# Nanobody Mutants Against a DUF1492 Domain-Containing Protein: Worked Problems

Target, a bacterial DUF1492 domain-containing protein, numbered straight along the chain: MASAKVLYNLEKTMNTYKELKKKLEMLSMSIIKIRPMDGNNNSKITILDKLLEMDDMLDGLDEKEEMLLRLVYLEGTTFEKASSTIGVSRATAFRMRDRAATKIYEMKGRIYVSMPGCV

Starting nanobody and first incumbent, numbered the same way: QVQLVESGGGLVQPGGSLRLSCVASGFTSSFYVTNWFRQAPGKEREFVAGVDTIRDRTYYADSVKGRFTVSRDDAKNTVYLQMNSLKPEDTGVYYCKRRDYDIFLLLWGQGTQVTVSS

Structure prediction before any mutation:
Amino acid sequence: MASAKVLYNLEKTMNTYKELKKKLEMLSMSIIKIRPMDGNNNSKITILDKLLEMDDMLDGLDEKEEMLLRLVYLEGTTFEKASSTIGVSRATAFRMRDRAATKIYEMKGRIYVSMPGCV
Amino acid sequence: QVQLVESGGGLVQPGGSLRLSCVASGFTSSFYVTNWFRQAPGKEREFVAGVDTIRDRTYYADSVKGRFTVSRDDAKNTVYLQMNSLKPEDTGVYYCKRRDYDIFLLLWGQGTQVTVSS
Repeated sequence: MASAKVLYNLEKTMNTYKELKKKLEMLSMSIIKIRPMDGNNNSKITILDKLLEMDDMLDGLDEKEEMLLRLVYLEGTTFEKASSTIGVSRATAFRMRDRAATKIYEMKGRIYVSMPGCV
Repeated sequence: QVQLVESGGGLVQPGGSLRLSCVASGFTSSFYVTNWFRQAPGKEREFVAGVDTIRDRTYYADSVKGRFTVSRDDAKNTVYLQMNSLKPEDTGVYYCKRRDYDIFLLLWGQGTQVTVSS
């Protein structure tokens, strides 16, 4: 069972992701290369680096947990519709949200190595 | 139509090699992360190896380090997984997952079967 603090952190994390993704999309330009090879474009690099960190965290979740969070928090789907889409009961979907929230909270609470599949 | 398709799976003896391909079609991009996962029957899908073109890095699960190599050919919009010294425990369906930051899509392929058996 996830605490209010853990669920608040999930909500804050997913809202930040949504805002950063929106900002990057609104640039309306192709991202040709924004890696810091010469130090230019610091604001675009910062946005992309943060999105990559958040996507790396989401990759560390179970596949259905990740899909649930993306449907509900990024696409705005109801828990009822999202649970149907991933093939679980509504009650199971809430338990999955709680597990995912706990995993994300723990990842942010320690020094995280950016390796896919790390827990 | 935007899609991601794996190929190159098959039946191979222990110690053998295979090269898997993950072809993206319907778009071109330079900024993406492509990860390979595998799933044996009755087991959870697990990370195998990946390439991150934004950070210019490759990653490997401990169980495959030194045996598998991920590479890419952007002209063919393809990511490869070279699998050497294959073992029976490498058996499974191999999937590629792509996070694309030029078109802002998350894509999964349908998978390709790899069977390592004598």

Every structure and binding effect described here is computed, not measured at the bench.

## 1. R99A

Problem: R99 sits in CDR3. We would like to know, if possible, whether the R99A mutant should be considered a downgrade from the incumbent.

Solution: Yes, a large predicted downgrade; the incumbent stays. R99 lies against the target's D55 and D59 and forms salt bridges with D55, D56 and D59. The model finds no trustworthy placement for A99. Alanine is small and uncharged, so it probably cannot answer this acidic cluster.

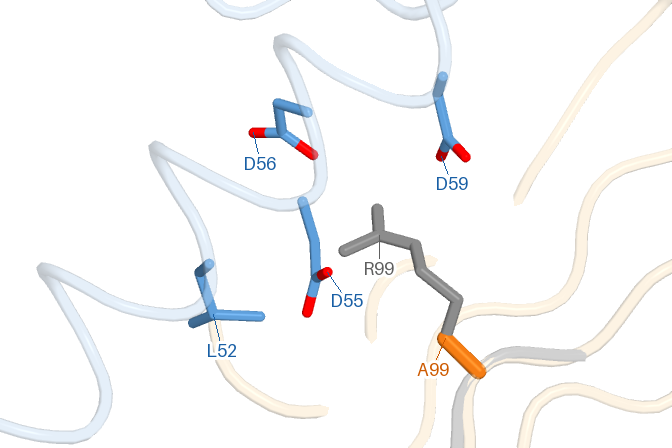
Close-up of R99A laid onto the earlier design's pose, old side chain gray, new one orange, and target residues L52, D55, D56 and D59 blue. Dashes in these pictures mark polar contacts in a single prediction; only those that persist from model to model count as bonds in the text.

## 2. F104Y

Problem: F104 is also in CDR3. What is the expected binding outcome of F104Y?

Solution: Probably unchanged binding, so the incumbent stays. Y104 rests on the same target residues as F104 did: K21, L24 and E25. The pose shifts, and the binder's arginines and K97 trade some acidic partners. Tyrosine keeps the aromatic ring, which may be why little changes.

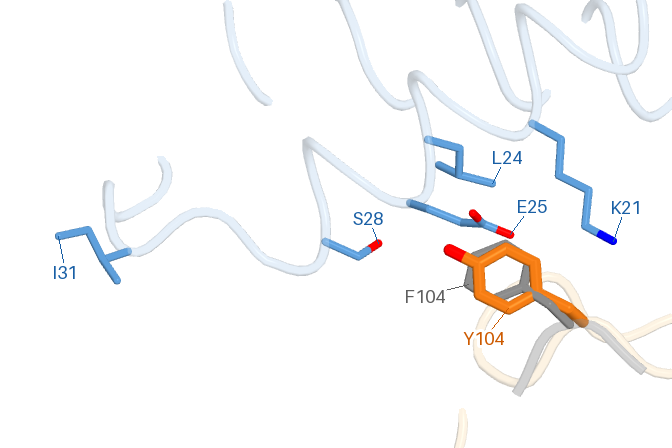
Close-up of F104Y with target residues K21, L24, E25, S28 and I31.

## 3. I54M with R55K

Problem: These neighbors sit in CDR2. Is there any binding benefit from I54M and R55K together?

Solution: None. The pair is a serious predicted liability, and the incumbent stays. I54 packs against the target's L48 and L52; R55 also touches L52 and pairs with D56. Neither new side chain is placed with confidence. Both substitutions are conservative in character, so the contacts do not explain the size of the drop, nor which substitution causes it.

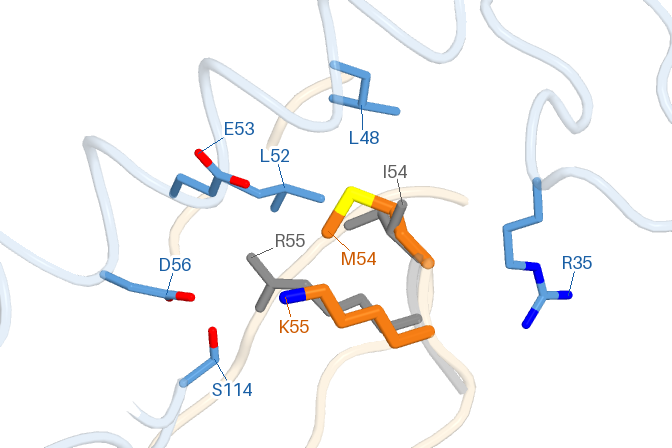
Close-up of I54M and R55K laid onto the earlier design's pose, with target residues R35, L48, L52, E53, D56 and S114.

## 4. K97N with F104I

Problem: Both positions belong to CDR3. Should the K97N, F104I mutant be considered a downgrade from the incumbent?

Solution: Yes, a predicted downgrade; the incumbent stays. K97 forms salt bridges with the target's D59 and E66, while F104 covers K21, L24 and E25. Neither replacement is placed reliably. The mutant gives up a positive charge and an aromatic ring at once, and either loss could plausibly hurt.

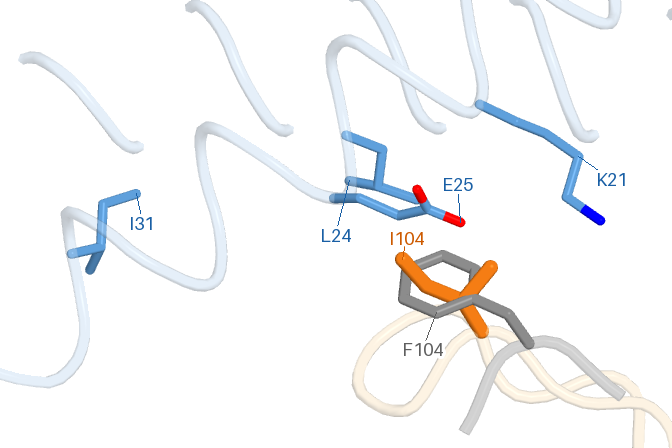
Close-up of F104I with target residues K21, L24, E25 and I31.

## 5. F31D with D52N

Problem: F31 is in CDR1 and D52 in CDR2. What is the expected binding outcome of making both substitutions?

Solution: Probably improved binding, and this mutant becomes the incumbent. F31 had packed on the target's I31 and I32; D31 instead forms a salt bridge with K44. The binder's D52 had no steady contact, whereas N52 rests on the target's L52. R55 now pairs with D49 rather than D56. An acid facing a lysine is a sensible match, but the two substitutions are not separated here.

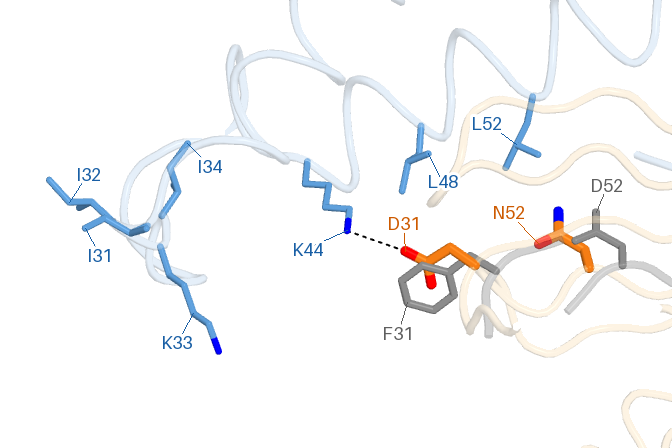
Close-up of F31D and D52N with target residues I31, I32, K33, I34, K44, L48 and L52.

## 6. R55K with Y101W

Problem: R55 is in CDR2 and Y101 in CDR3. Is there any binding benefit from changing both?

Solution: None; a large predicted loss, and the incumbent stays. R55 pairs with the target's D49 and touches L52. Y101 packs on L48 and L52 and hydrogen-bonds to D55. Neither K55 nor W101 gets a dependable placement. Tryptophan is bulkier than tyrosine and may fit poorly, but the blame cannot be divided.

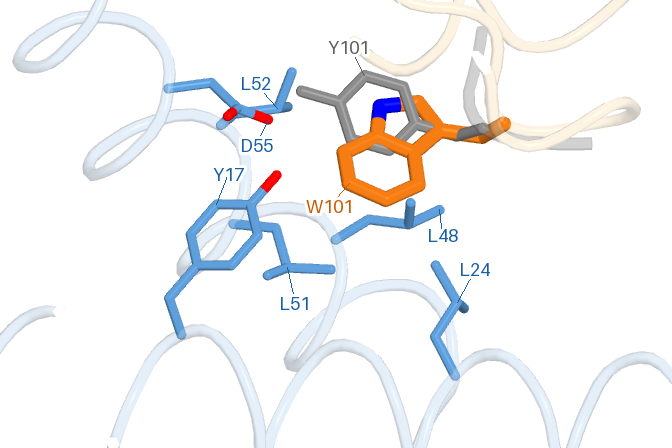
Close-up of Y101W laid onto the earlier design's pose, with target residues Y17, L24, L48, L51, L52 and D55.

## 7. R99F

Problem: The same CDR3 arginine as in the first problem now becomes phenylalanine. Should R99F be considered a downgrade from the incumbent?

Solution: Yes, a steep one by prediction; the incumbent stays. R99 packs on the target's D55 and bridges to D56 and D59. F99 has no reliable placement. Phenylalanine restores bulk that alanine lacks, but not charge, which suggests that size alone is not enough beside these aspartates.

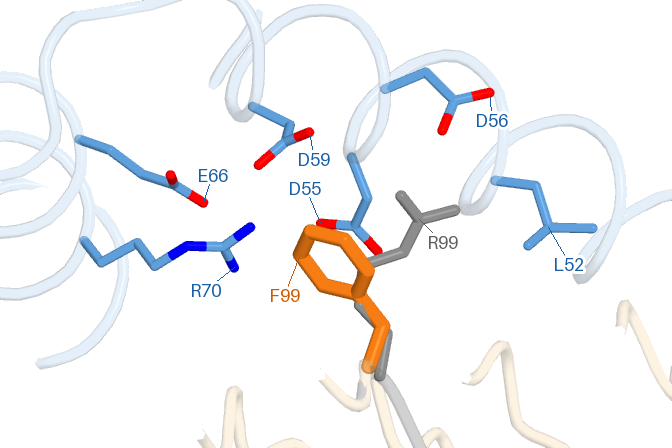
Close-up of R99F with target residues L52, D55, D56, D59, E66 and R70.

## 8. D102G

Problem: D102 is a CDR3 residue with only a marginal contact to the target's K44. What is the expected binding outcome of D102G?

Solution: Probably diminished binding; the incumbent stays. G102 has no steady contact, and the pose shifts. Y101 and F104 gain packing on L51, but N35 loses its hydrogen bond to D59, F47 its packing on P116, and F104 its touch on E25. Since D102 itself did little at the interface, the cost may come through these indirect changes.

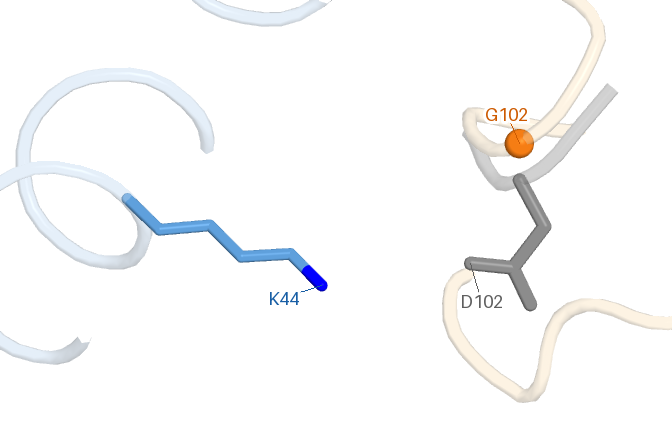
Close-up of D102G with target residue K44.

## 9. L105K with L106F

Problem: Two adjacent CDR3 leucines change together. Is there any binding benefit from L105K and L106F?

Solution: Yes, a predicted benefit, and the mutant becomes the incumbent. Position 105 has no steady target contact before or after. L106 touched only R70, while F106 reaches both D55 and R70. The pose shifts, and R45 and R99 gain hydrogen bonds to the backbone of D59 and L52. The larger side chain at 106 may help, but the pair was not split.

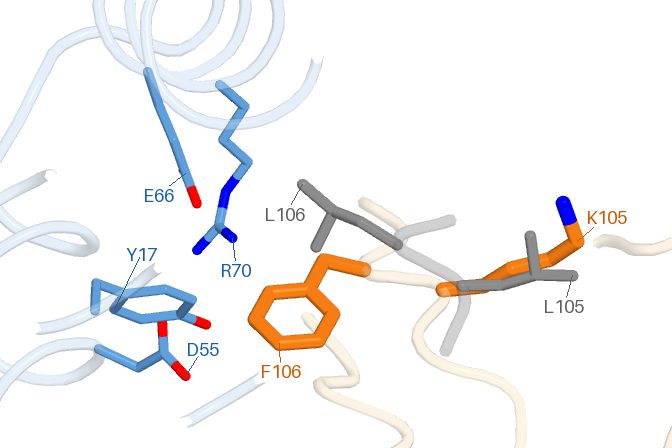
Close-up of L105K and L106F with target residues Y17, D55, E66 and R70.

## 10. D31V with F104L

Problem: One substitution is in CDR1, the other in CDR3. Should the D31V, F104L mutant be considered a downgrade from the incumbent?

Solution: Yes, a large predicted downgrade; the incumbent stays. D31 gives up its salt bridge with the target's K44, and V31 packs on L48 instead. F104 had covered Y17, K21 and L24; L104 touches K21 and E25. Losing a charge pair and an aromatic ring are both plausible causes, and they remain entangled.

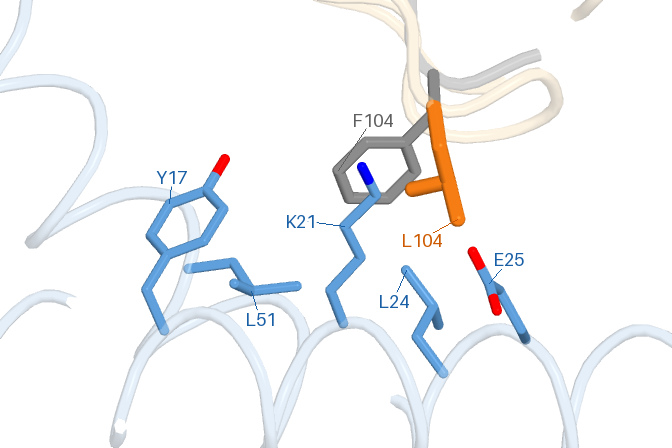
Close-up of F104L with target residues Y17, K21, L24, E25 and L51.

## 11. F104L with F106W

Problem: Two CDR3 phenylalanines change at once. What is the expected binding outcome?

Solution: Probably much diminished binding; the incumbent stays. F104 packs on the target's Y17, K21 and L24, and F106 on D55 and R70. Neither L104 nor W106 is placed with confidence. One side chain loses its ring and the other grows, so the fault could lie with either.

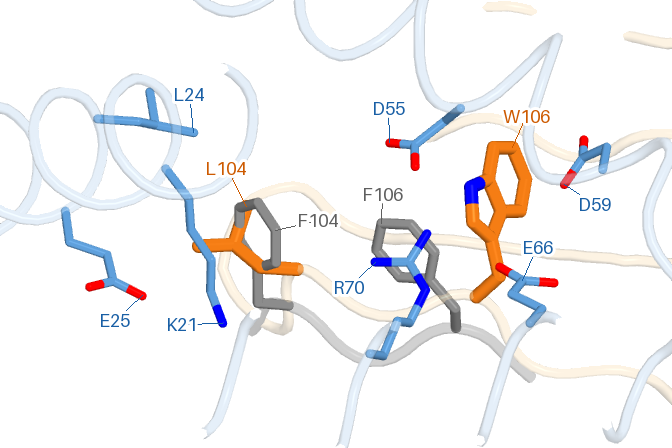
Close-up of F104L and F106W laid onto the earlier design's pose, with target residues K21, L24, E25, D55, D59, E66 and R70.

## 12. R55K with F106L

Problem: R55 is in CDR2 and F106 in CDR3. Is there any binding benefit from this pair?

Solution: None; it is a heavy predicted liability, and the incumbent stays. K55 keeps the salt bridge with the target's D49 and even adds packing on L52. L106 moves from D55 and R70 to E66 and R70. The pose shifts, and R45 loses its hydrogen bonds to the backbone of D59 and L61. Keeping the charge at 55 is evidently not sufficient in this pair.

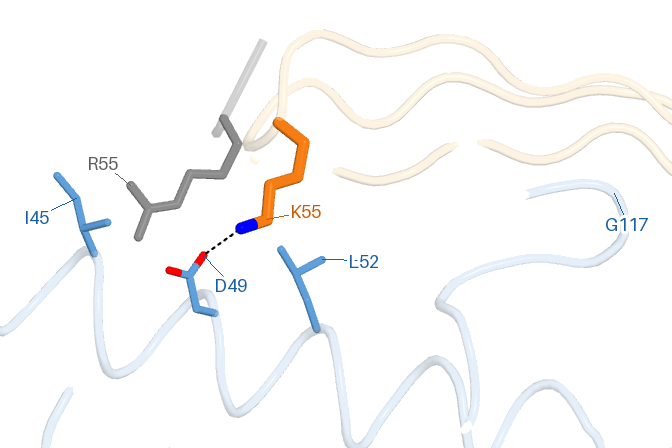
Close-up of R55K with target residues I45, D49, L52 and G117.

## 13. Y59I with K97Q

Problem: Y59 is in CDR2 and K97 in CDR3. Should this mutant be considered a downgrade from the incumbent?

Solution: Yes, by a wide predicted margin; the incumbent stays. Y59 packs on the target's M115, P116 and C118, and K97 bridges to D59 and E66. I59 and Q97 both lack a confident placement. Glutamine carries no charge to offer the acids, and isoleucine has no ring, but the two effects are not isolated.

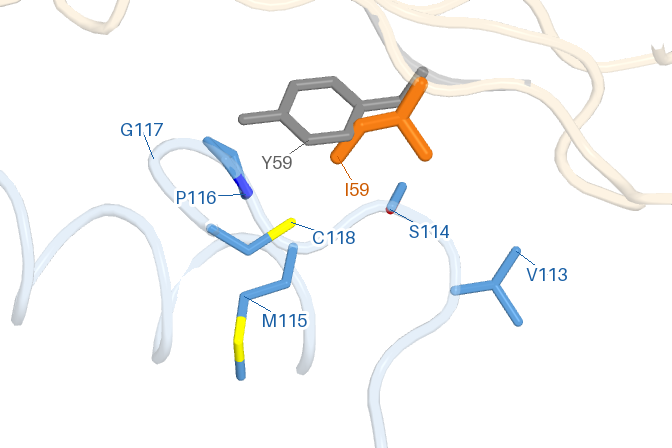
Close-up of Y59I laid onto the earlier design's pose, with target residues V113, S114, M115, P116, G117 and C118.

## 14. D31E with F104V

Problem: CDR1 swaps one acid for another while CDR3 trades phenylalanine for valine. What is the expected binding outcome?

Solution: Probably much diminished binding; the incumbent stays. E31 keeps the salt bridge with the target's K44. V104 still touches K21 and L24 but exchanges Y17 for E25. Elsewhere, Y59 loses M115 and P116. Valine's smaller, ringless side chain is a reasonable suspect, though this mutant alone cannot prove it.

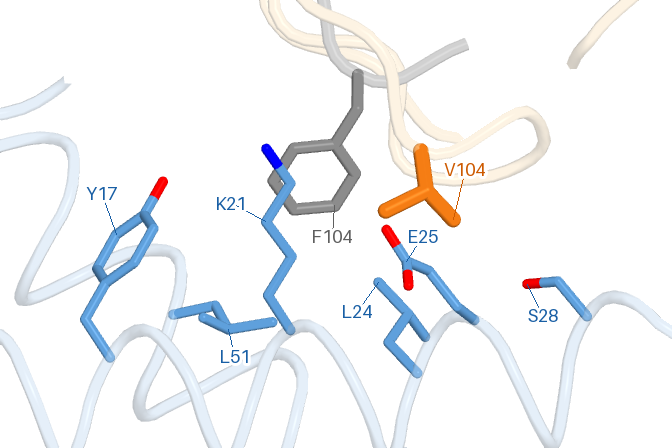
Close-up of F104V with target residues Y17, K21, L24, E25, S28 and L51.

## 15. K97E

Problem: Here the CDR3 lysine changes alone. Is there any binding benefit from K97E?

Solution: None; a large predicted loss, and the incumbent stays. K97 packs on the target's D59 and forms salt bridges with D59 and E66. E97 has no trustworthy placement. A negative side chain would likely repel these two acids.

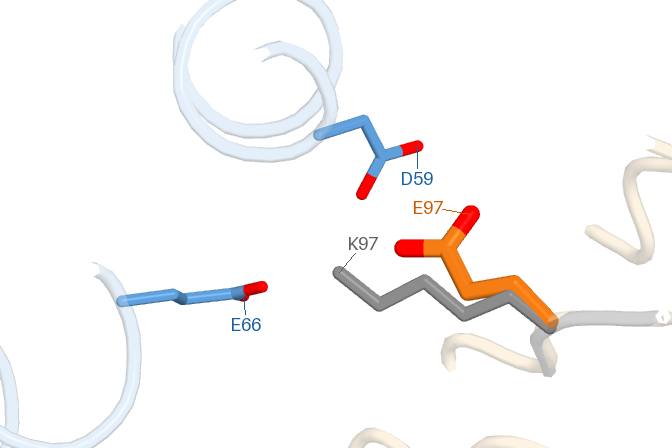
Close-up of K97E laid onto the earlier design's pose, with target residues D59 and E66.

## 16. R99N with F106L

Problem: Both residues are in CDR3. Should the R99N, F106L mutant be considered a downgrade from the incumbent?

Solution: Yes, a predicted downgrade; the incumbent stays. R99 bridges to the target's D56 and D59 and hydrogen-bonds to the backbone of L52; N99 retains only packing on D55. L106 keeps R70 but loses D55. Asparagine is polar yet uncharged, which probably costs something here, with an unknown share due to F106L.

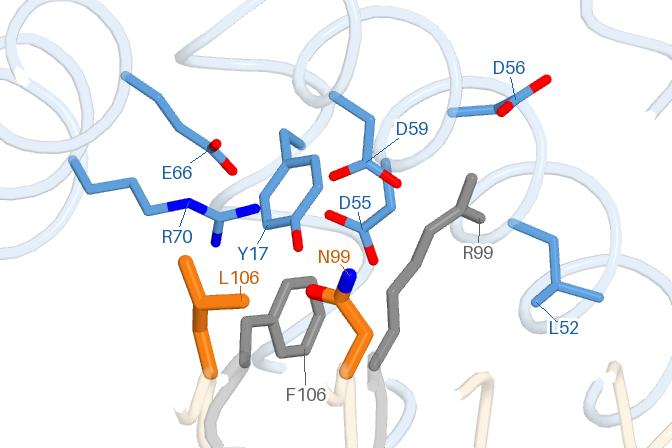
Close-up of R99N and F106L with target residues Y17, L52, D55, D56, D59, E66 and R70.

## 17. D31E

Problem: The acid swap in CDR1 now stands alone. What is the expected binding outcome of D31E?

Solution: Probably improved binding, and the mutant becomes the incumbent. E31 makes the same salt bridge with the target's K44 as D31 did, so the listed contacts do not explain the gain. The result does shed light on problem 14: with D31E favorable by itself, F104V is the likely source of that mutant's predicted loss.

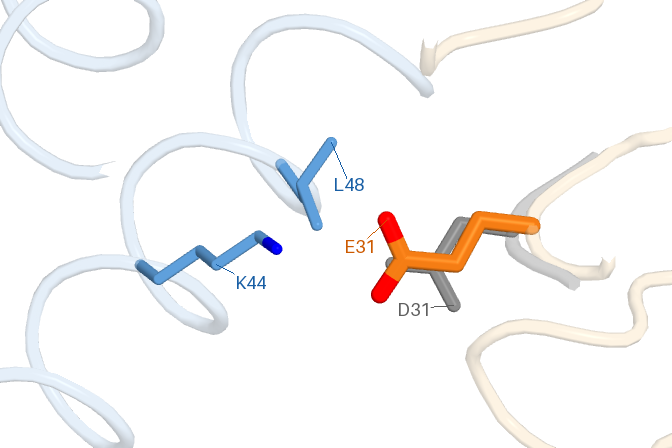
Close-up of D31E with target residues K44 and L48.

## The Final Incumbent

The last mutant is the best overall, predicted to be far better than the starting nanobody. It carries F31E, D52N, L105K and L106F, and its modelled interface is moderately confident.

Final nanobody: QVQLVESGGGLVQPGGSLRLSCVASGFTSSEYVTNWFRQAPGKEREFVAGVNTIRDRTYYADSVKGRFTVSRDDAKNTVYLQMNSLKPEDTGVYYCKRRDYDIFKFLWGQGTQVTVSS

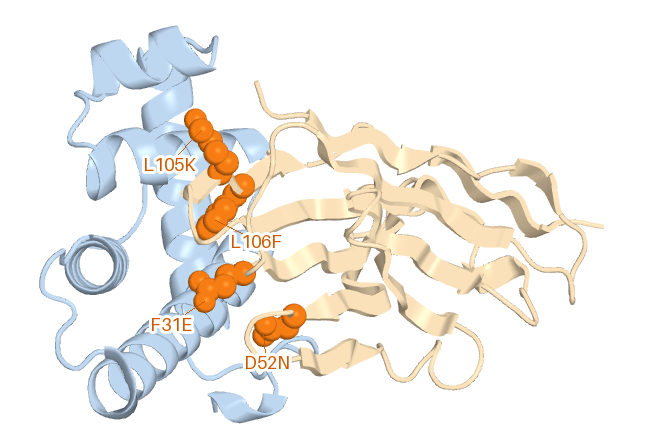
The whole final complex, target pale blue and binder pale orange, with side chains that differ from the start as orange spheres.

## What This Target Wants From a Binder

The predictions favor positive charge in CDR3 facing the target's acidic helix. Position 99 wants arginine beside D55, D56 and D59: alanine and phenylalanine each fail alone, and asparagine fails in a pair. Position 97 wants lysine near D59 and E66, and reversing its charge is clearly disfavored.

Position 104 wants an aromatic ring over Y17, K21 and L24. Tyrosine was tolerated in the starting design, while valine, leucine and isoleucine appear only in losing pairs, with the case against valine the strongest. Position 31 favors an acid opposite K44, glutamate over aspartate.

Other lessons are more tentative because the substitutions came together. Phenylalanine at 106 looks better than leucine or tryptophan. Arginine at 55 seems safer than lysine, which lost in three different pairs. I54, Y59 and Y101 are best kept, and N52 and K105 are reasonable companions without proven credit. D102 deserves caution too: glycine there is disfavored despite the residue's slight contact.

Avoid, above all, removing positive charge near the aspartates or trimming the ring at 104.